Engineer: The surface to cover is one face of S-adenosylmethionine decarboxylase proenzyme from Myxococcota, an enzyme of polyamine synthesis. It is mostly beta strands edged by loops, mixing greasy and aromatic side chains with charged ones. The binder is a small helical protein of 69 residues.
Target sequence: MVGTRGRHLVVEYHGCKSTHLDDQAFIRELLCEAAEAAGATVLAVHVHGFEPQGVAGVAVLAESHLSIHTWPEVGYVAADLYTCGDCVPQRAHDVLVAALQAQRCEVMELARGVPGGERSLGLVRLHTENLEPPRVFSRPVAVSEVASADQPEAADARADEAASSASRSRS
Starting binder sequence: MSASEKYRKIILERGFEPLSAFKLNYLFMLEFVEGIPVSDEELEKLVKIEDVEEAHKFMQEIEEKGKSQ

A model of the two together, with the target as the first chain:
């Protein structure tokens, strides 16, 4: 064991766009992928479906766990990413961000098993991650805002079907 | 209905709080991995705890009682 015994992230994922949040097989595989990314060995995986929807799951690791709970109806996921000393739970978090298509995360980082301390668990850091990329659509900007032509506004080459130029009643 | 199921509904109705994920994960571990039941009274007390260390200690006490039975 290392001096801190483990690293622990408790994460809220907001605005998740994945359509698989009620899919137990998806959640099971996601837990395995997240654990592998963190460098952990999965001993067992438990998943459970709720009525009317929602999935909980936990991957049991050698001396730790990863867990996930989903609310498909609001696009929210809560995860608890507890790993042993050589593992990197940030990498599990990165896998979850991508697979869940999260738009914003709230991350609470905890230290576990503090040596010689009077506490078994301590808060290290609390922060928010905003994951939406800015969308800038290239279009002429009328008026006053003339500073440069590379300013902001391409409509939509990536996610949008019909941003550009030819034809729509867009504002 | 398990305490996990009840707490999921509380979260949906009242919104997420800083400890929601931590508490729910531990409840799920107790009920579905370890097979330790959590009473309605214990859930009500847990929901009100706002300090992470206090919540952890309370859930450890439930776990210890369940393992000794």
């Amino acid at each position: 064991m290392v001096g801190t015994r483990g690293r622990h992230l408790v994460v809220e994922y907001h605005g998740c766009k994945s359509t698989h949040l009620d899919d137990q097989a998806f959640i099971r595989e996601l837990l395995c992928e997240a654990a592998e990314a963190a460098g952990a060995t999965v001993l067992a995986v438990h998943v459970h479906g709720f009525e009317p929807q929602g999935v909980a799951g936990v991957a049991v690791l050698a001396e730790s766990h990863l867990s996930i709970h989903t609310w498909p109806e609001v696009g929210y996921v809560a995860a608890d990413l507890y790993t042993c000393g050589d593992c990197v739970p940030q990498r599990a978090h990165d896998v979850l961000v991508a697979a869940l298509q999260a738009q914003r995360c709230e991350v609470m980082e905890l230290a576990r098993g503090v040596p010689g301390g009077e506490r078994s668990l301590g808060l290290v850091r609390l922060h928010t991650e905003n994951l939406e990329p800015p969308r800038v659509f290239s279009r002429p900007v009328a008026v006053s805002e003339v500073a440069s032509a590379d300013q902001p506004e391409a409509a939509d080459a990536r996610a949008d079907e019909a941003a550009s130029s030819a034809s729509r009643s867009r504002s | 209905m398990s305490a996990s199921e009840k707490y999921r509904k509380i979260i949906l109705e009242r919104g997420f709080e800083p400890l929601s994920a931590f508490k729910l994960n531990y409840l799920f571990m107790l009920e579905f991995v370890e097979g330790i039941p959590v009473s309605d009274e214990e859930l009500e007390k847990l929901v009100k705890i706002e300090d992470v260390e206090e919540a952890h200690k309370f859930m450890q006490e439930i776990e210890e009682k369940g393992k000794s039975q």
What holds the two together at the outset?

Analyst: Structures and effects here are all plausible forecasts from a structural model; none has been measured. In the starting model, binder helices 1 and 2 cover most of the site. Helix 1 lies near the target's Phe50, Trp71 and Glu73, and helix 2 runs over strands that include the target's Val10, Val58 and His69. Helix 4 sits by the target's Leu121 and Arg119.

Engineer: The first step is p.Arg8Ala, in helix 1. What happens?

Analyst: This mutation is predicted to weaken binding severely, so the starting design remains the current lead. Arg8 lies against the target's Phe50 and Trp71, and its side chain hydrogen-bonds to the backbone of Thr70. With Ala8 the model finds no placement it can trust, so there are no new contacts to read. Probably alanine is too short and too plain to replace a long, charged side chain.

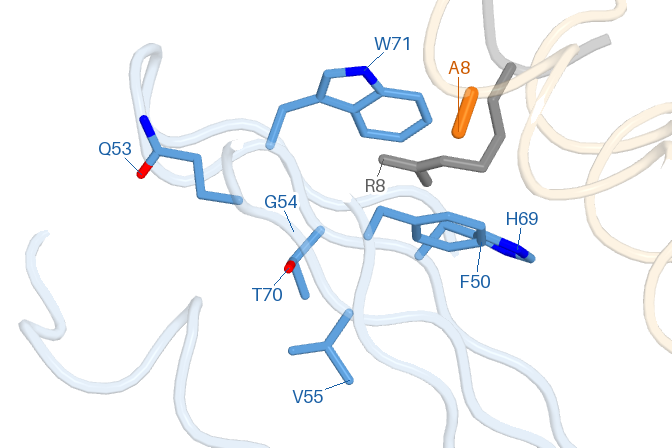
Close-up of p.Arg8Ala, with the old side chain in gray, the new one in orange and target residues including Phe50, Thr70 and Trp71 in blue. Throughout, dashed lines are the polar contacts of just the one model drawn; some don't hold up in repeat predictions, and the text doesn't count them.

Engineer: Next is p.His56Asp, in helix 4.

Analyst: Binding is predicted to strengthen, and Asp56 joins the current lead. His56 touches the target's Leu121. Asp56 keeps that contact and adds a salt bridge with the target's Arg112, although Glu53 of the binder loses its own with Arg119. The likely reason is attraction between opposite charges at Arg112.

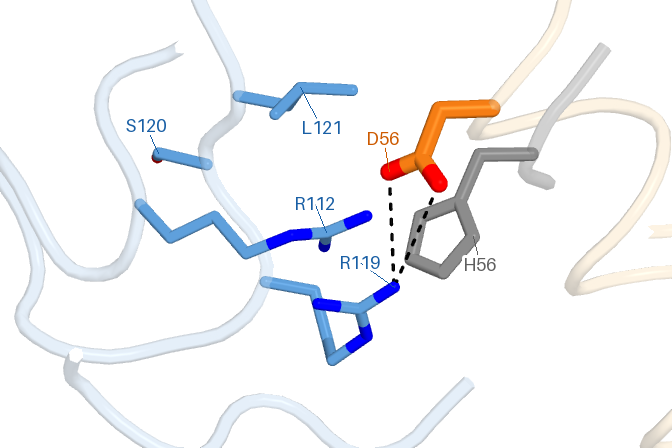
Close-up of p.His56Asp beside the target's Arg112, Arg119 and Leu121.

Engineer: Staying in helix 4, what does p.Val52Phe do?

Analyst: It is predicted to strengthen binding, so the lead now carries Phe52 and Asp56. Val52 rests on the target's Met108, Leu110 and Leu121, whereas Phe52 is seen only against Met108. That shorter list doesn't explain the gain. Perhaps the larger greasy side chain simply suits this greasy patch better.

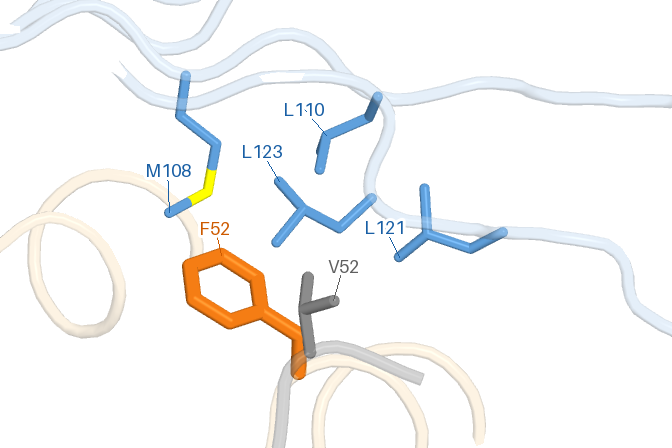
Close-up of p.Val52Phe beside the target's Met108, Leu110 and Leu121.

Engineer: The following step is p.Leu12Glu, in helix 1.

Analyst: A large loss of binding is predicted, and Leu12 stays. In the lead it sits on the target's Trp71. The replacement glutamate ends up near the target's Glu73, and Phe22 of the binder loses its contacts with Leu110 and Leu121. Repulsion between two negative charges, along with the loss of a greasy side chain, is the probable cause.

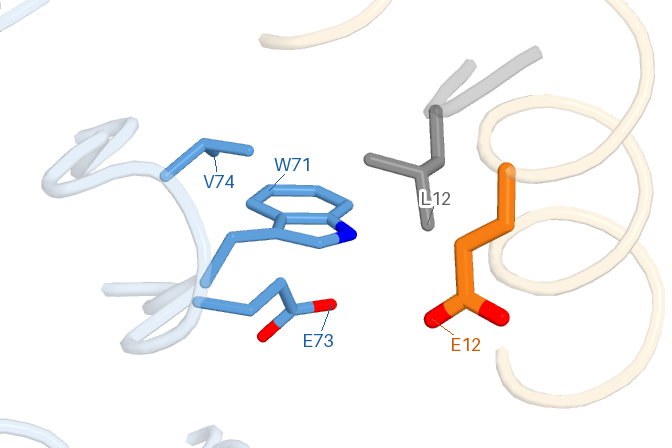
Close-up of p.Leu12Glu beside the target's Trp71, Glu73 and Val74.

Engineer: Now p.Phe16Thr, in the loop between helices 1 and 2.

Analyst: Here too the model predicts much weaker binding, so Phe16 is kept. Phe16 covers the target's Trp71, Val74 and Tyr76. Thr16 still meets Tyr76 and gains a hydrogen bond to the target's Glu12, but leaves Trp71 and Val74. A polar side chain is probably a poor substitute for a greasy one here.

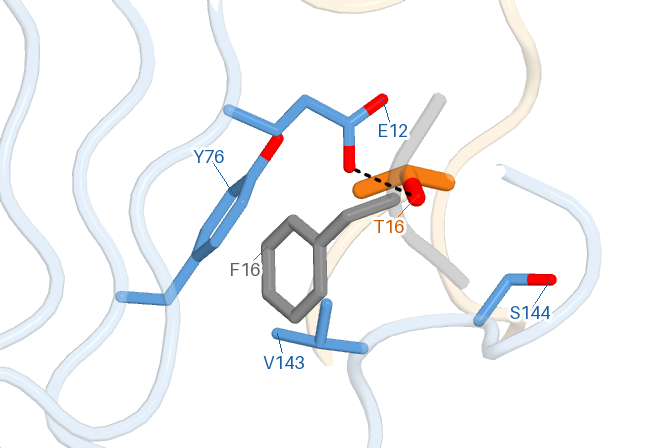
Close-up of p.Phe16Thr, the old binder laid onto the new pose, with the target's Glu12 and Tyr76.

Engineer: One step combines three mutations: p.Phe16Trp in the loop, p.Leu24Phe in helix 2 and p.Asp56Trp in helix 4.

Analyst: Together they are predicted to weaken binding greatly, and none is carried forward. In the lead, Phe16 covers Trp71, Val74 and Tyr76 of the target, Leu24 lies on its His69 and Trp71, and Asp56 pairs with its Arg112. The model can't place the triple variant reliably, so the contacts don't say which change does the damage. All three add bulk, which may be more than the interface can take.

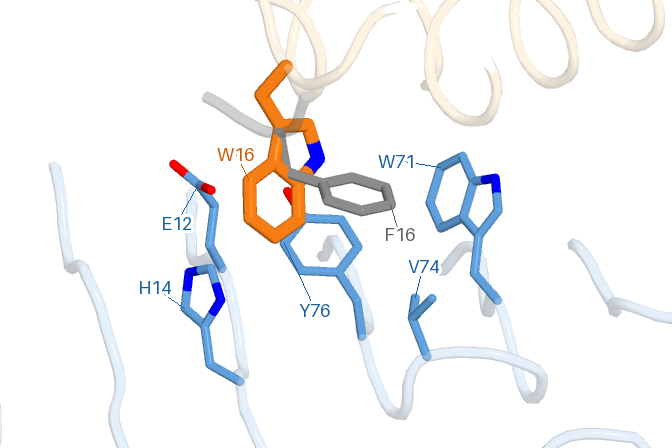
Close-up of p.Phe16Trp, the variant laid onto the earlier design's pose, with the target's Trp71, Val74 and Tyr76.

Engineer: Back in helix 4, what about p.Phe52Leu?

Analyst: Binding is predicted to improve again, and Leu52 replaces Phe52 in the current lead. The contact moves from the target's Met108 to its Leu121, and Gln60 of the binder gains a hydrogen bond to Arg119. Leucine is greasy like phenylalanine but slimmer, which may fit this patch better.

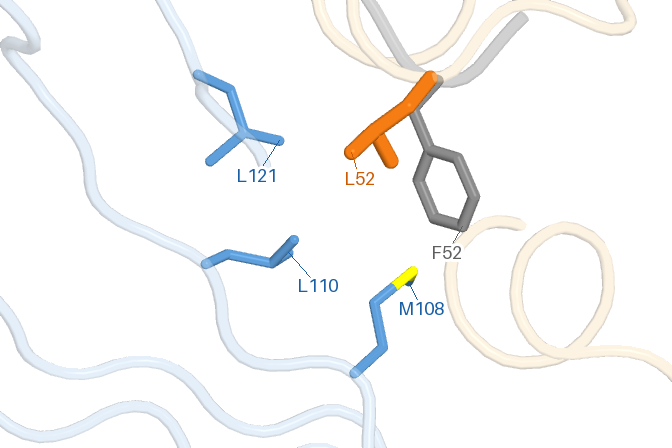
Close-up of p.Phe52Leu beside the target's Met108, Leu110 and Leu121.

Engineer: The loop position returns with p.Phe16Pro.

Analyst: This one is predicted to weaken binding, though less drastically than threonine did, and Phe16 stays. Pro16 keeps only Tyr76 of the three target residues that Phe16 covers. Next to it, Glu17 loses a backbone hydrogen bond to the target's Glu12, and Pro18 loses its contacts with Glu12 and Met108. Proline's rigid ring may disturb the neighbouring residues.

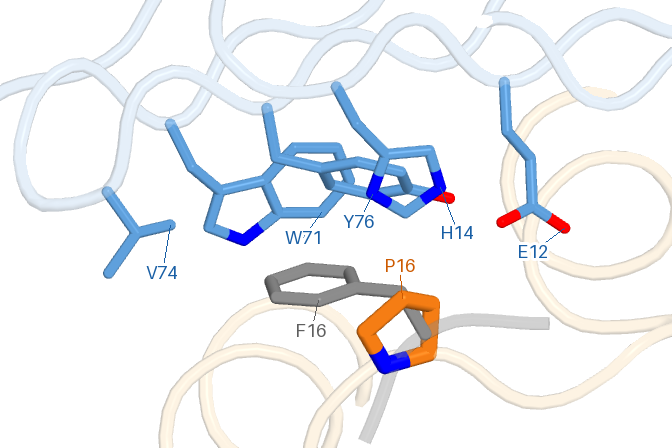
Close-up of p.Phe16Pro beside the target's Trp71, Val74 and Tyr76.

Engineer: Then p.Pro18Leu, at the start of helix 2.

Analyst: Much weaker binding is predicted, so Pro18 remains. Leu18 keeps the target's Met108 and adds Leu126, but gives up Glu12. Nearby, Glu17 loses its backbone hydrogen bond to Glu12, and Phe22 comes away from Val10 and Leu110. Leucine is greasy enough for the site, so the trouble may lie in those neighbouring losses.

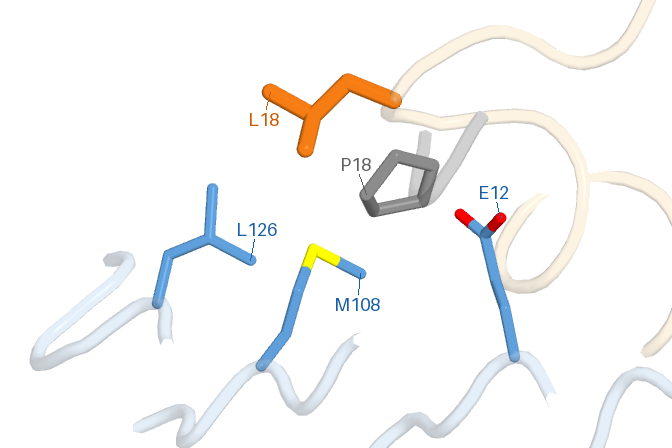
Close-up of p.Pro18Leu beside the target's Glu12, Met108 and Leu126.

Engineer: Another combined step: p.Phe22Leu and p.Phe32Leu in helix 2, with p.Leu52Phe in helix 4.

Analyst: The trio is predicted to weaken binding by a wide margin, and the lead is unchanged. Phe22 sits firmly on the target's His8, Val10, Leu110 and Leu121, while Leu22 makes only faint contacts. Leu32 is similarly loose against His48, which Phe32 covers. Phe52 moves back to Met108, undoing an earlier predicted gain. Lost aromatic bulk in helix 2 may contribute, but the three effects can't be separated.

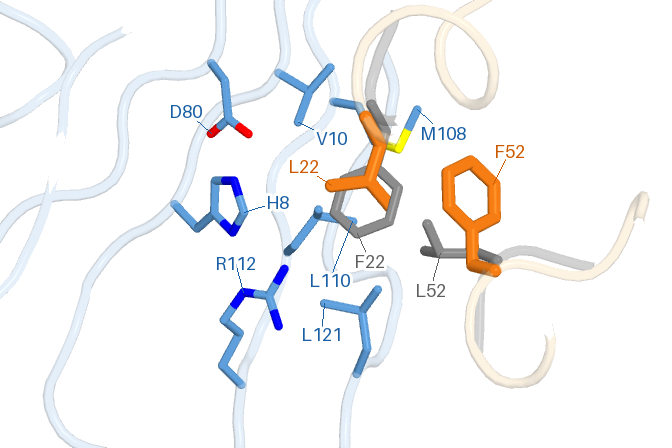
Close-up of p.Phe22Leu and p.Leu52Phe beside the target's Val10, Met108, Leu110 and Leu121.

Engineer: What does p.Leu24Ala do, in the middle of helix 2?

Analyst: It brings another large predicted loss of binding, so Leu24 is retained. Leu24 lies on the target's His69 and Trp71, and Ala24 reaches only Trp71. Arg8 of the binder gains a salt bridge with the target's Glu73, but that doesn't rescue the design. The simplest inference is that alanine offers too little greasy surface.

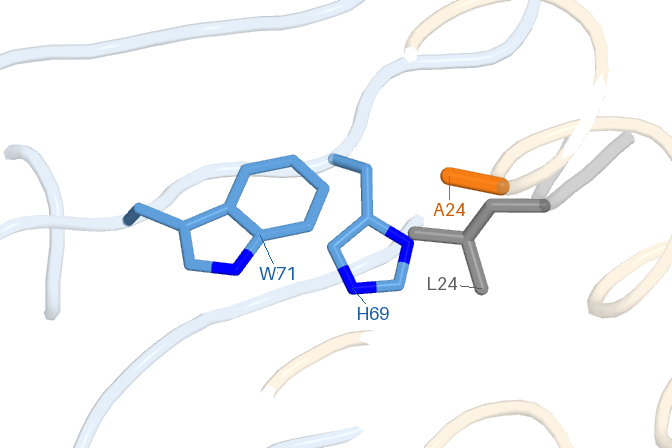
Close-up of p.Leu24Ala beside the target's His69 and Trp71.

Engineer: Helix 1 again, with p.Arg8Ile.

Analyst: Binding is predicted to be far weaker, and Arg8 stays. It still holds Phe50, Trp71 and the backbone of Thr70 on the target, and its own backbone also bonds to Trp71. With Ile8 the model offers no dependable pose. Isoleucine is bulkier than alanine yet also fails, so the charged, polar character of arginine probably matters as well as its size.

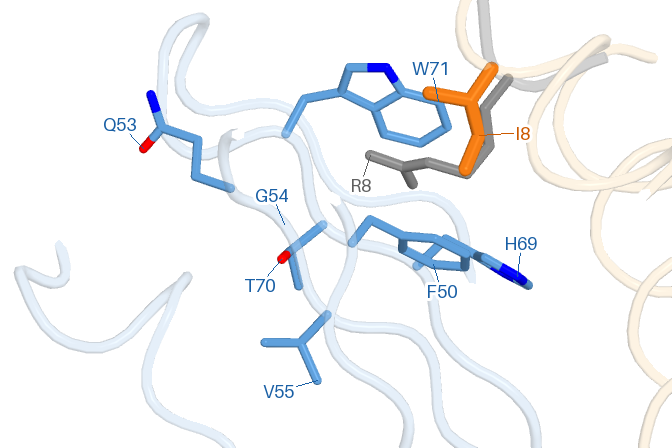
Close-up of p.Arg8Ile beside the target's Phe50, Thr70 and Trp71.

Engineer: The next step changes three residues: p.Glu17Ser in the loop, with p.Pro18Leu and p.Phe32Val in helix 2.

Analyst: As a set they are predicted to strengthen binding, and all three enter the current lead. Ser17 keeps the backbone hydrogen bond to the target's Glu12 that Glu17 makes. Leu18 now touches Val10, Val11, Glu12, Glu106, Val107 and Met108, and its backbone also bonds to Glu12. Val32 swaps His48 for His46. Leu18's wider greasy contact may help, yet the same mutation alone is predicted to do harm, so the credit belongs to the set.

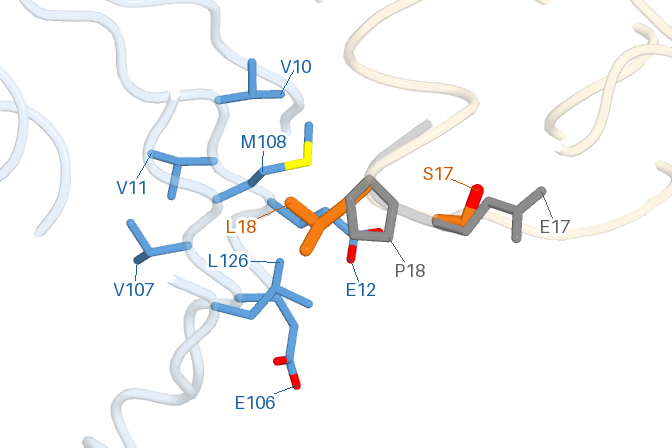
Close-up of p.Pro18Leu and p.Glu17Ser beside the target's Val10, Glu12, Glu106 and Met108.

Engineer: And p.Arg8Phe in helix 1, combined with p.Leu18Pro and p.Asn25His in helix 2?

Analyst: The combination is predicted to weaken binding, and the lead keeps Arg8, Leu18 and Asn25. Phe8 still covers the target's Phe50 and Trp71 but loses the side-chain bond to Thr70's backbone. Pro18 gives up much of Leu18's contact. Asn25 bonds to Ser67 and His69; His25 keeps Ser67 and gains several neighbours, including Asp80. Losing arginine's polar group may hurt, but no single mutation can be blamed.

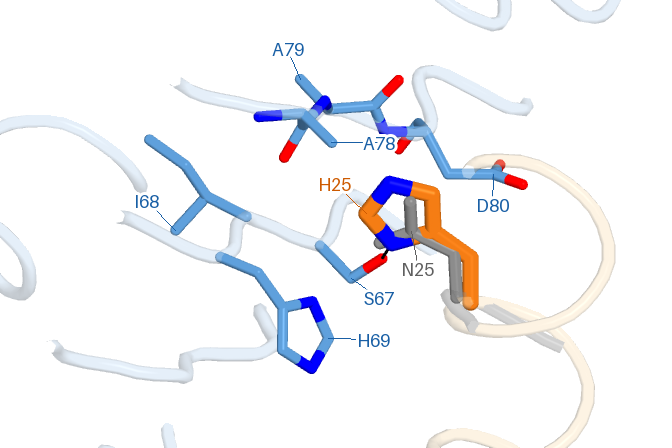
Close-up of p.Asn25His beside the target's Ser67, His69, Ala79 and Asp80.

Engineer: In the loop, how does p.Phe16Val fare?

Analyst: No real change in binding is predicted, and Phe16 stays in the lead. Val16 touches only Tyr76, without the Trp71 and Val74 contacts of Phe16, and the whole pose shifts. Valine is close to threonine in size but greasy, which suggests that polarity was threonine's main fault.

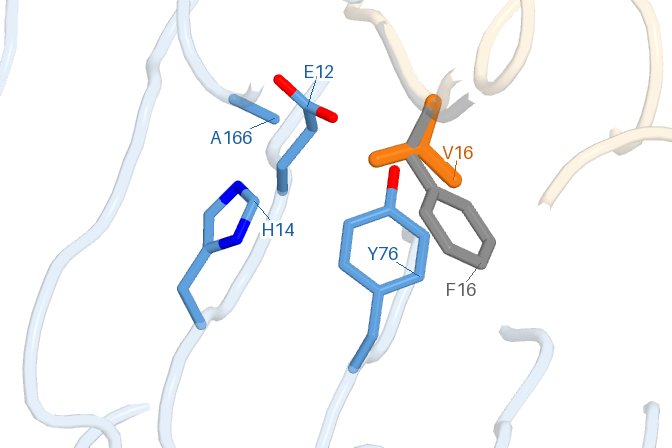
Close-up of p.Phe16Val, the old binder laid onto the new pose, with the target's Glu12 and Tyr76.

Engineer: Helix 4 next, with p.Leu52Ile.

Analyst: Predicted binding is about level, so Leu52 is kept. Both side chains sit on the target's Met108; Leu52 also meets Leu121, and Ile52 meets Leu110 instead. The two are equally greasy and nearly the same size, which probably explains the tie.

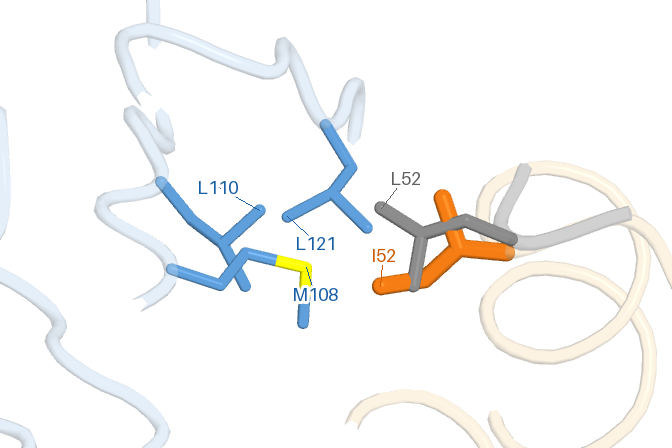
Close-up of p.Leu52Ile beside the target's Met108, Leu110 and Leu121.

Engineer: One residue along, p.Glu53Asp.

Analyst: The model predicts essentially unchanged binding, and Glu53 stays. Either side chain only grazes the target's Leu121. The charge is the same and the contact slight, so there is little to gain or lose.

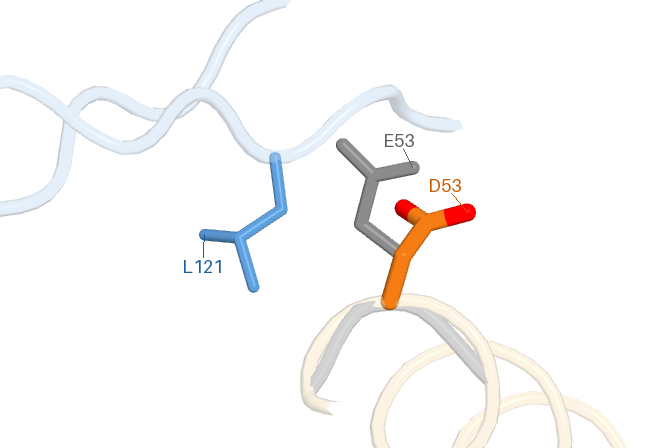
Close-up of p.Glu53Asp, the old binder laid onto the new pose, with the target's Leu121.

Engineer: Last, p.Asp56Phe in helix 4.

Analyst: Binding is predicted to hold steady, and the lead keeps Asp56. Phe56 loses the salt bridge but lies against both Arg112 and Leu121 of the target. Contacts from the binder's Gln60 and Glu63 to Arg119 also disappear, at no predicted cost. Broad aromatic contact may make up for the lost charge pairing.

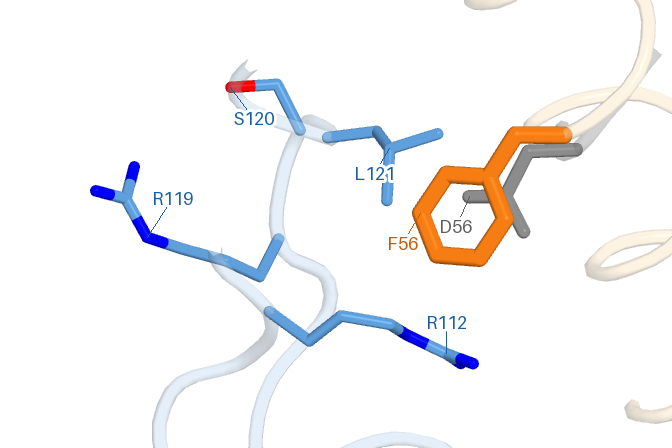
Close-up of p.Asp56Phe beside the target's Arg112, Arg119 and Leu121.

Engineer: Which design finishes as the overall best?

Analyst: The one carrying Ser17, Leu18, Val32, Leu52 and Asp56, predicted to bind far more strongly than the start.
Final binder sequence: MSASEKYRKIILERGFSLLSAFKLNYLFMLEVVEGIPVSDEELEKLVKIEDLEEADKFMQEIEEKGKSQ

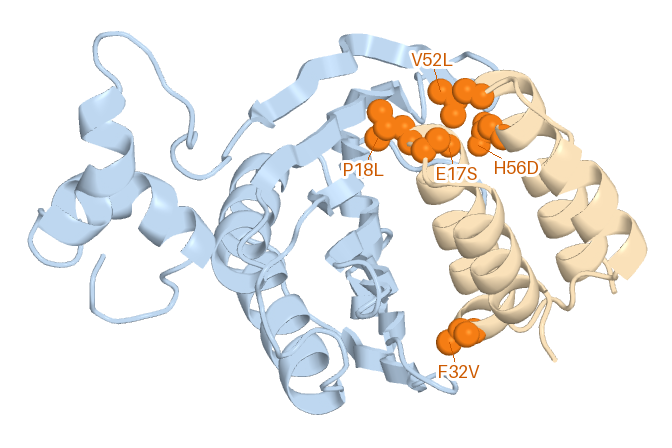
The whole final complex, with the target in pale blue, the binder in pale orange and the side chains that differ from the start as orange spheres.

Engineer: So what does this target want from a binder?

Analyst: The predictions favor a greasy core with a few well-placed polar groups. Position 8 needs arginine, over the target's Phe50 and Trp71: alanine and isoleucine both fail there, and phenylalanine appears only in a weaker combination. Positions 12 and 24 want leucine near Trp71. Avoid a negative charge at 12, close to the target's Glu73, and avoid shrinking 24 to alanine.

Position 16, by Tyr76, accepts phenylalanine or valine, but not threonine or proline; tryptophan is untested alone. At 52, facing Met108 and Leu121, leucine and isoleucine are favored over phenylalanine, and phenylalanine over valine. At 56, aspartate beats histidine beside Arg112, but phenylalanine matches it, so a charge is useful rather than essential. Position 53 tolerates either acid.

Some lessons stay tentative. Leu18 looks good only alongside Ser17 and Val32, and which partner it needs is unknown. Replacing Phe22 or Asn25 appears only in combinations that lose, so keeping both is the cautious choice.